Target, a bacterial TfoX N-terminal domain-containing protein: MLDSICPIHSSHYLCSNALSSNGASNMSVDSEFTAFVLDQLSSMGTFETSNQFGGTALLRNGAAFAKIKHGSLWLRVDAGNVDDFIEKGMVQYTYGKDGSRKLNFYETPAEVLEEAETLIQWATKACDAASRSKK

Starting nanobody (VHH): QVQLQESGGGLVQAGGSLRLSCAASGSTDLIDIMGWYRQAPGKEREFVAAIRSEGETSYRDSVKGRFTISRDNAKNTVYLQMNSLKPEDTAVYYCAALVIDGGDLFLYWGQGTQVTVSS

This is the structural model for those sequences.
């Protein structure tokens, strides 16, 4: 584990605490949320982050298992884990002009986000889903 | 499969202008966002500007008002007009495209083009 504030390797994220003179004091809401998520996942093992035009992707072995956007954490799903989200009433990530396009990602329940051990369990299943979708 | 070809970099004096181009080929119908990152020696790659397929733009705060991103849909090309250049803008500029296919995200990168702003 590299550090508790930014526990993962990242080529584009400010893992050294984002400590240019303005970084910490001027963090956006999305930046504060991203730091929280990375802290919650600090015991998960290695993964990478990637800035993707205002969102943050979390990747393991080159496959995105999570996306941070719009103040939410979105976890990769397939048939192996999607029912967990449906049972909690979570919504699928949508995009596009009328919201008609979908990613294979669902919003993480607040109670899962709040407990690191639980979040890591759900994120690990998301890694499995992402791995199965790799061709 | 998306390929990105950058052009337009070079050496320019402070206060000058450059226009970068990035031509996309391959599965261009699936591109959701195109844009630019830059990386100065010894620094992390950083976001510069982006344009969505719907036309919405976004910019890094330090370039707002000086840089303008635009696209030519007929040519599948995105441009970065860089005005009032400063030595701190010196970097390799990378074109990037976010592609969405089958519910999955794919990020593609160009080879980079050097921009050098002399004082």
């Amino acid at each position: 584990m590299l550090d508790s504030i930014c526990p993962i390797h990242s080529s584009h994220y400010l893992c050294s605490n984002a400590l240019s003179s303005n970084g910490a004091s001027n963090m956006s809401v999305d930046s504060e949320f991203t730091a929280f998520v990375l802290d919650q996942l600090s015991s998960m093992g290695t993964f990478e982050t990637s800035n993707q035009f205002g969102g943050t992707a979390l990747l393991r072995n080159g496959a995105a298992f999570a996306k941070i956007k719009h103040g939410s954490l979105w976890l990769r799903v397939d048939a192996g884990n999607v029912d967990d989200f449906i049972e909690k009433g979570m919504v699928q990530y949508t995009y596009g002009k009328d919201g008609s396009r979908k990613l294979n990602f669902y919003e993480t329940p607040a109670e899962v986000l709040e407990e690191a051990e639980t979040l890591i369990q759900w994120a690990t299943k998301a890694c499995d889903a992402a791995s199965r979708s790799k061709k | 499969q998306v390929q990105l070809q950058e052009s337009g970099g070079g050496l320019v004096q402070a206060g000058g202008s450059l226009r970068l181009s990035c031509a996309a080929s391959g599965s261009t119908d699936l591109i959701d966002i195109m844009g630019w990152y830059r990386q100065a020696p010894g620094k992390e790659r950083e976001f510069v500007a982006a344009i969505r397929s719907e036309g919405e733009t976004s910019y890094r705060d330090s370039v707002k008002g000086r840089f303008t991103i635009s696209r030519d849909n007929a040519k599948n090309t995105v441009y970065l007009q860089m005005n009032s250049l400063k030595p701190e803008d010196t970097a390799v500029y990378y074109c990037a495209a976010l592609v969405i296919d089958g519910g999955d995200l794919f990020l593609y990168w160009g080879q980079g083009t050097q921009v050098t702003v002399s004082s």

Residues are numbered sequentially along each chain, not by an antibody scheme. All structures and binding outcomes here were predicted rather than measured.

The starting site had two parts. Target F53 lay among binder I33, Y37, F47, A50, A96 and L98, with target N51 and Q52 alongside. The binder's CDR3 loop reached a second patch, formed by target K67, R76, Y95, L103 and N104.

The first candidate was G35->L + L105->H. Binder G35, in CDR1, had only grazed target F53, while L105, in CDR3, had rested against target K67 and L103. Predicted affinity fell sharply, and no reliable pose emerged. Leucine may have crowded the target's aromatic ring, or the more polar histidine may have suited the second patch poorly.

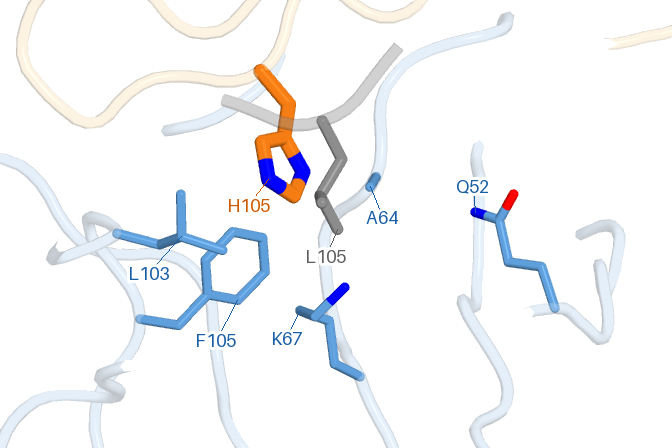
L105->H is shown near target K67, L103 and F105, with the old side chain gray, the new one orange and target residues blue. Dashes in these pictures mark polar contacts in a single prediction; only those that persist from model to model count as bonds in the text.

A50->I + G102->T was also made on the starting design. In CDR2, A50 had touched target F53; in CDR3, the G102 backbone had hydrogen-bonded to target N104. This candidate underperformed badly in silico and could not be placed with confidence. Both changes put a β-branched side chain at a small residue's position, so either a clash or a strained loop could have been responsible.

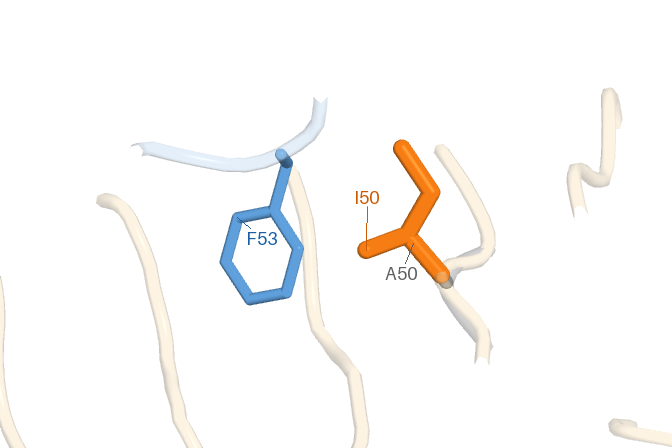
A50->I is shown beside target F53, with the variant overlaid on the earlier design's pose.

L98->T + F106->Y altered CDR3, where L98 had packed against target Q52 and F53 and F106 had lacked a steady partner. The modelled interface improved, and this candidate became the current lead. Y106 now lay against target A63, while T98 only brushed target Q52. In the shifted pose, binder R52 and E56 replaced Y37 and F47 against target F53, and Y37 traded a hydrogen bond to target N51 for one to S50. The gain may have come from the tyrosine contact or from this wider reseating, and neither change could be credited alone.

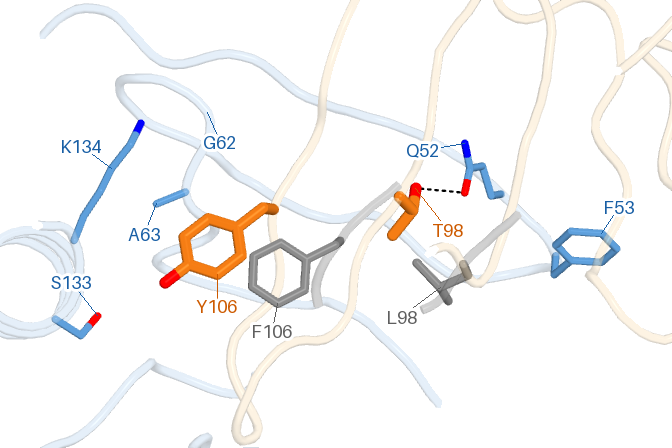
L98->T + F106->Y is shown with target Q52, F53, G62 and A63.

Next came R52->T + E56->I in CDR2. Both original residues had leaned on target F53, and R52 had also sat near the like charge of target K69. Computed binding went down steeply, leaving no dependable pose. Any relief of charge repulsion was evidently insufficient, perhaps because the β-branched replacements fitted poorly around the target's ring.

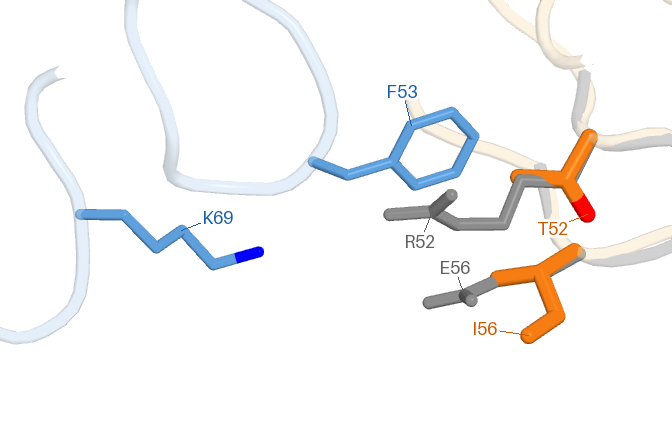
R52->T + E56->I is shown with target F53 and K69, superimposed on the earlier design's pose.

The single change D104->E lengthened a CDR3 side chain that had formed a salt bridge with target R76 and hydrogen bonds with target N104 and S133. It was predicted to destabilize the complex severely, and the binder had no convincing placement. Glutamate keeps the charge and adds just one methylene, which suggested that the exact position of the carboxylate mattered.

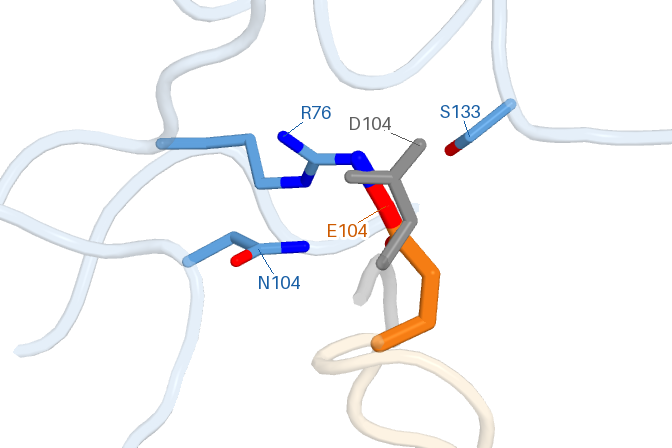
D104->E is shown among target R76, N104 and S133.

R52->N + L105->I involved both parts of the site. Binder R52 had contacted target F53, close to K69; binder L105 had paired its backbone with target A64 and packed against target A64, L103 and F105. Predicted affinity rose greatly, and both changes entered the current lead. The pose moved, with N52 still on target F53 and I105 retaining the A64 and F105 contacts but not L103. Neutral asparagine may have eased repulsion while preserving packing, and isoleucine may have favored the extended backbone that paired with the target. The effects were not separated, and the earlier threonine candidate showed that removing this charge guaranteed no gain.

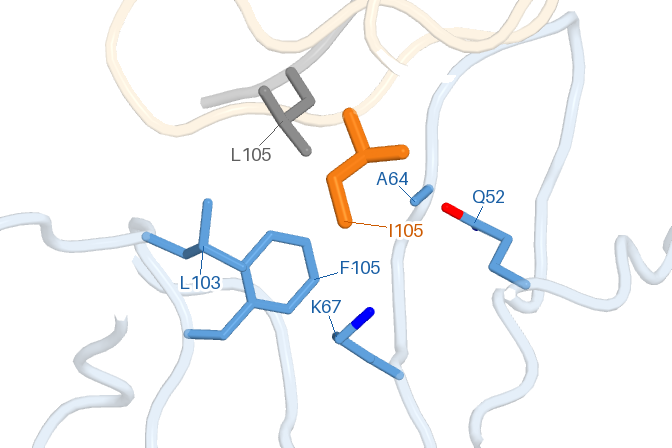
L105->I is shown with target A64, K67, L103 and F105.

On this lead, T98->S + D104->E changed a binder residue that had lightly touched target Q52 and another that had engaged target R76 and N104. The modelled interface deteriorated drastically, with no trustworthy pose. Glutamate had already been damaging alone and probably sufficed to explain the loss, so little could be inferred about serine.

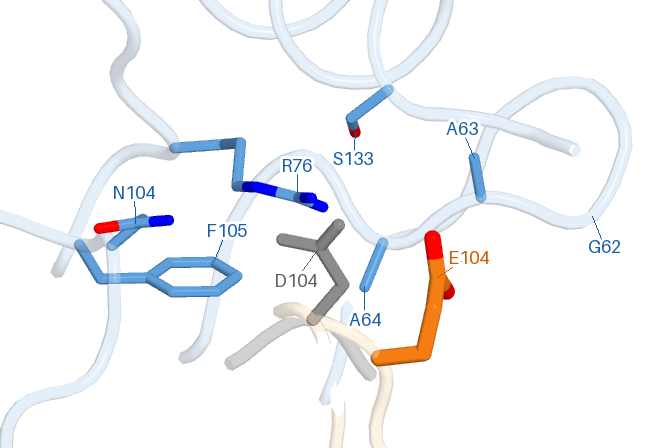
D104->E is shown with target R76, N104, F105 and S133.

In Y59->R + D104->M, the CDR2 tyrosine had made only glancing contact with target Y13, whereas the aspartate had held the salt bridge to target R76 and a hydrogen bond to N104. The candidate underperformed the current lead by a wide margin in silico. R59 found no steady partner, M104 packed against target R76 and S133, and binder I105 picked up target L103. The added packing apparently could not replace the polar interactions.

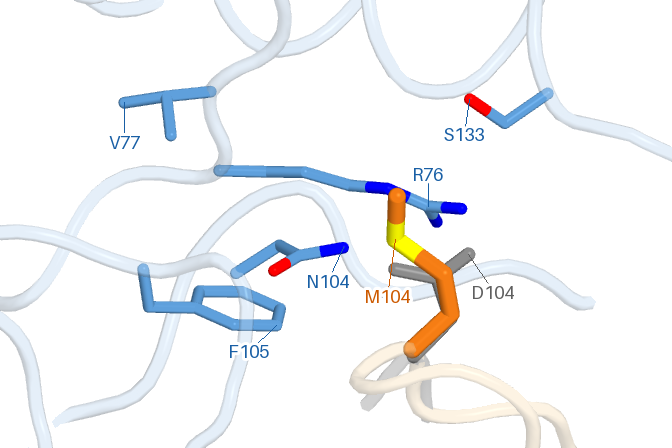
D104->M is shown near target R76, N104 and S133.

G103->N added a side chain to a CDR3 glycine whose main chain had hydrogen-bonded to that of target N104. Computed binding dropped a long way. The bond survived in a shifted pose, N103 contacted target K102 and L103, and binder I105 also reached target L103. These contacts did not explain the loss; the loop may have needed a backbone conformation most accessible to glycine.

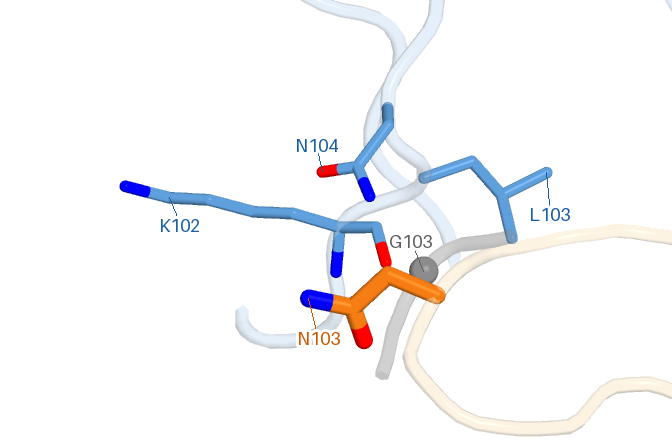
G103->N is shown alongside target K102, L103 and N104.

D104->M was then tested alone, again replacing the carboxylate that had bonded to target R76 and N104. A large fall in predicted affinity followed. The binder shifted, M104 lay against those same residues without the salt bridge or hydrogen bond, and I105 gained contact with target L103. Methionine was therefore harmful even without Y59->R. Together with the glutamate results, this implied a need for both the charge and the short reach of aspartate.

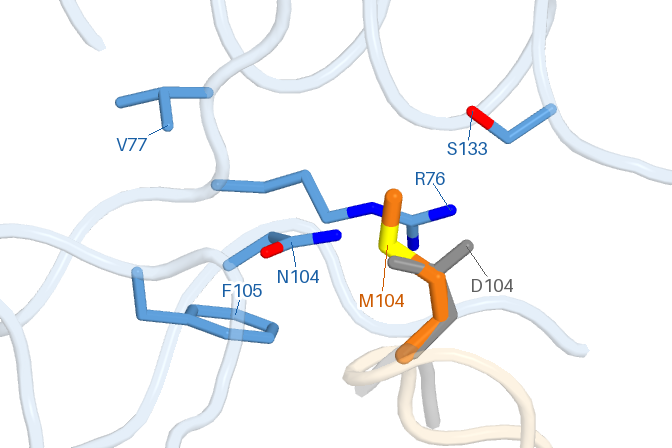
D104->M is shown with target R76, V77, N104 and F105.

S58->D changed a CDR2 serine that had rested against target F53. The change was predicted to stabilize the complex and was carried into the current lead. D58 kept the packing and added a hydrogen bond to the backbone of target F53. As the pose adjusted, binder F47 packed against target Q52 and T98 hydrogen-bonded to it, while binder E56 left target F53. A carboxylate is a good acceptor for a backbone amide, and this bond plausibly helped seat that stretch of the target.

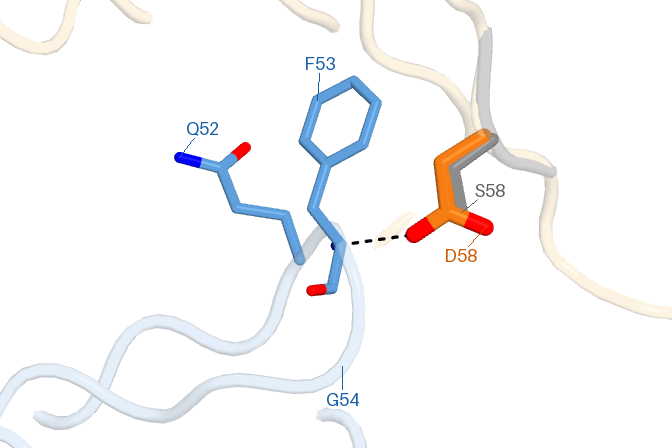
S58->D is shown with target Q52, F53 and G54, with the previous binder overlaid on the new pose.

A50->Q placed a longer, polar side chain where the CDR2 alanine had touched target F53. Computed binding was essentially unchanged, and the current lead kept alanine. Q50 contacted target N51 and F53 in a shifted pose. Binder Y37 and F47 gained contacts with target N51 at the expense of S50 and Q52, respectively; binder E56 returned to target F53, and D58 lost its hydrogen bond there. Gains and losses seemed to cancel. Size alone at position 50 was thus unlikely to explain the earlier A50->I + G102->T result.

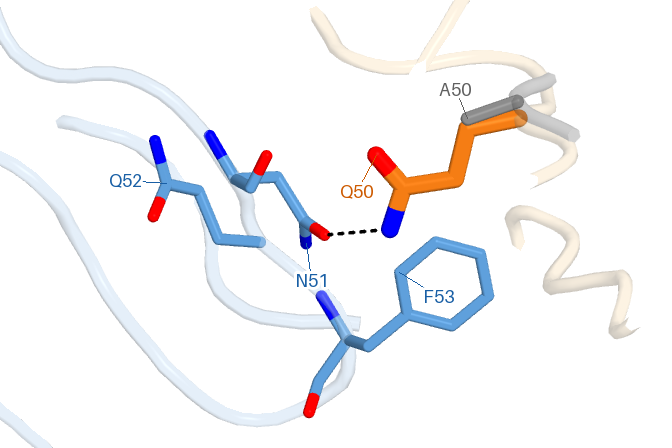
A50->Q is shown next to target N51, Q52 and F53.

G103->A added only a methyl group to the binder glycine that had paired with the backbone of target N104. The modelled interface deteriorated markedly. The pose moved, although A103 kept the backbone bond and touched target L103. As with asparagine, the contacts offered no explanation, and the shared result pointed to a conformational preference for glycine.

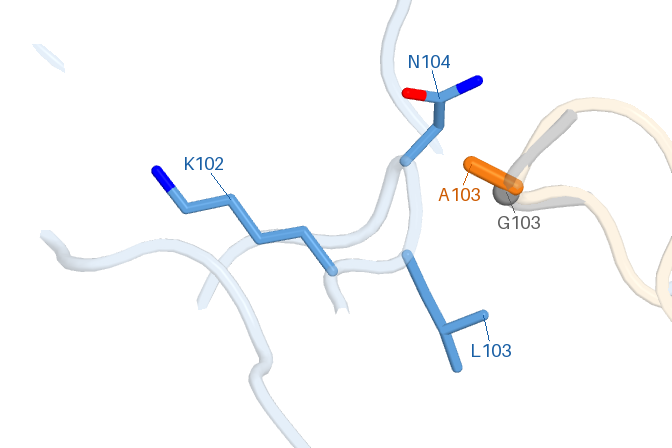
G103->A is shown with target K102, L103 and N104.

G102->A + G103->A replaced the adjacent CDR3 glycines, whose backbones had both hydrogen-bonded to target N104. Predicted affinity fell heavily, and no credible pose remained. Further restriction of the loop was a plausible cause, although position 102 was never changed alone.

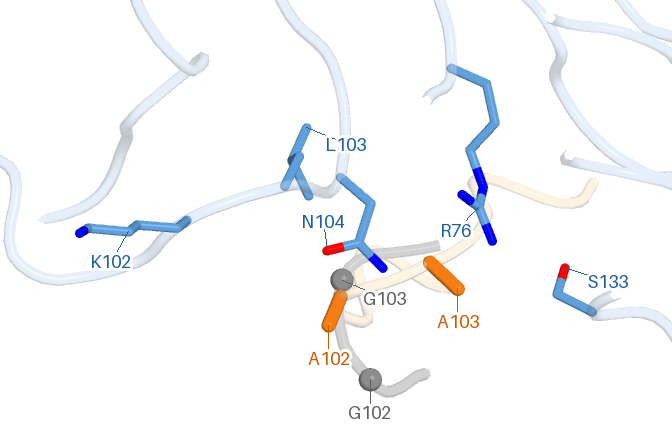
G102->A + G103->A is shown near target K102, L103 and N104, laid over the earlier design's pose.

Y106->T removed the CDR3 aromatic ring that had lain against target A63. In silico, the candidate greatly underperformed the current lead. The binder shifted, and T106 merely skimmed target G62 and K134. Threonine was probably too short to supply the ring's packing surface.

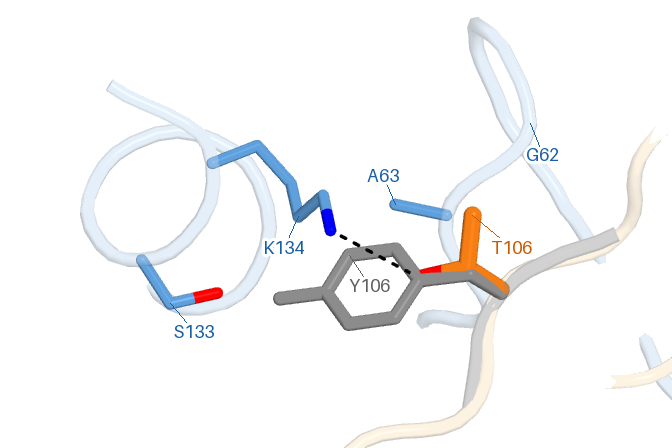
Y106->T is shown among target G62, A63, S133 and K134.

The highest-ranked design carried R52->N + S58->D + L98->T + L105->I + F106->Y. It far outperformed the starting nanobody in silico, and its interface was predicted with confidence.

Final nanobody: QVQLQESGGGLVQAGGSLRLSCAASGSTDLIDIMGWYRQAPGKEREFVAAINSEGETDYRDSVKGRFTISRDNAKNTVYLQMNSLKPEDTAVYYCAATVIDGGDIYLYWGQGTQVTVSS

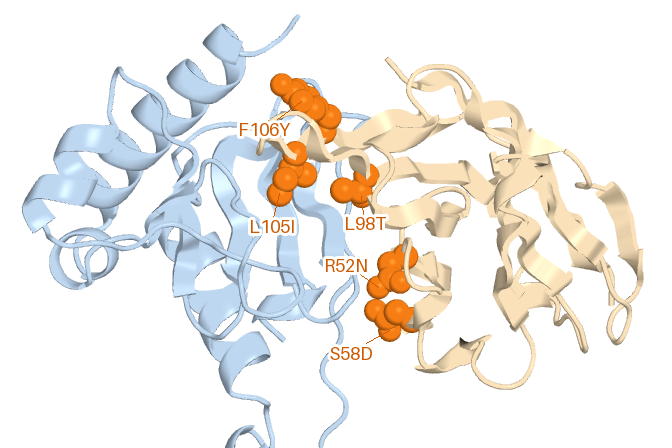
The whole final complex is shown with the target pale blue, the binder pale orange and side chains that differ from the start as orange spheres.

Overall, the predictions favored a binder that surrounded target F53 with I33, A50, N52 and D58, with the aspartate also bonding to the target backbone. Beside these, binder Y37 hydrogen-bonded to target S50 and Q52, while binder F47 and T98 also engaged Q52. Position 50 tolerated glutamine. Neutral asparagine at 52, small polar threonine at 98 and hydrophobic isoleucine at 105 were each favored only as part of a paired change.

In CDR3, the predictions favored glycine at 103, and possibly at 102, for backbone bonding to target N104, followed by a short acidic aspartate at 104 facing target R76. Hydrophobic or aromatic binder residues flanked this segment: I100 on target Y95 and L103, I105 on target A64, L103 and F105, Y106 on target A63, and L107 on target L59. Binder I105 and L107 also paired their backbones with target A64 and G62. The changes to avoid, on the clearest computed evidence, were adding a side chain at binder position 103, lengthening or neutralizing the aspartate at 104, and replacing the ring at 106 with a small side chain.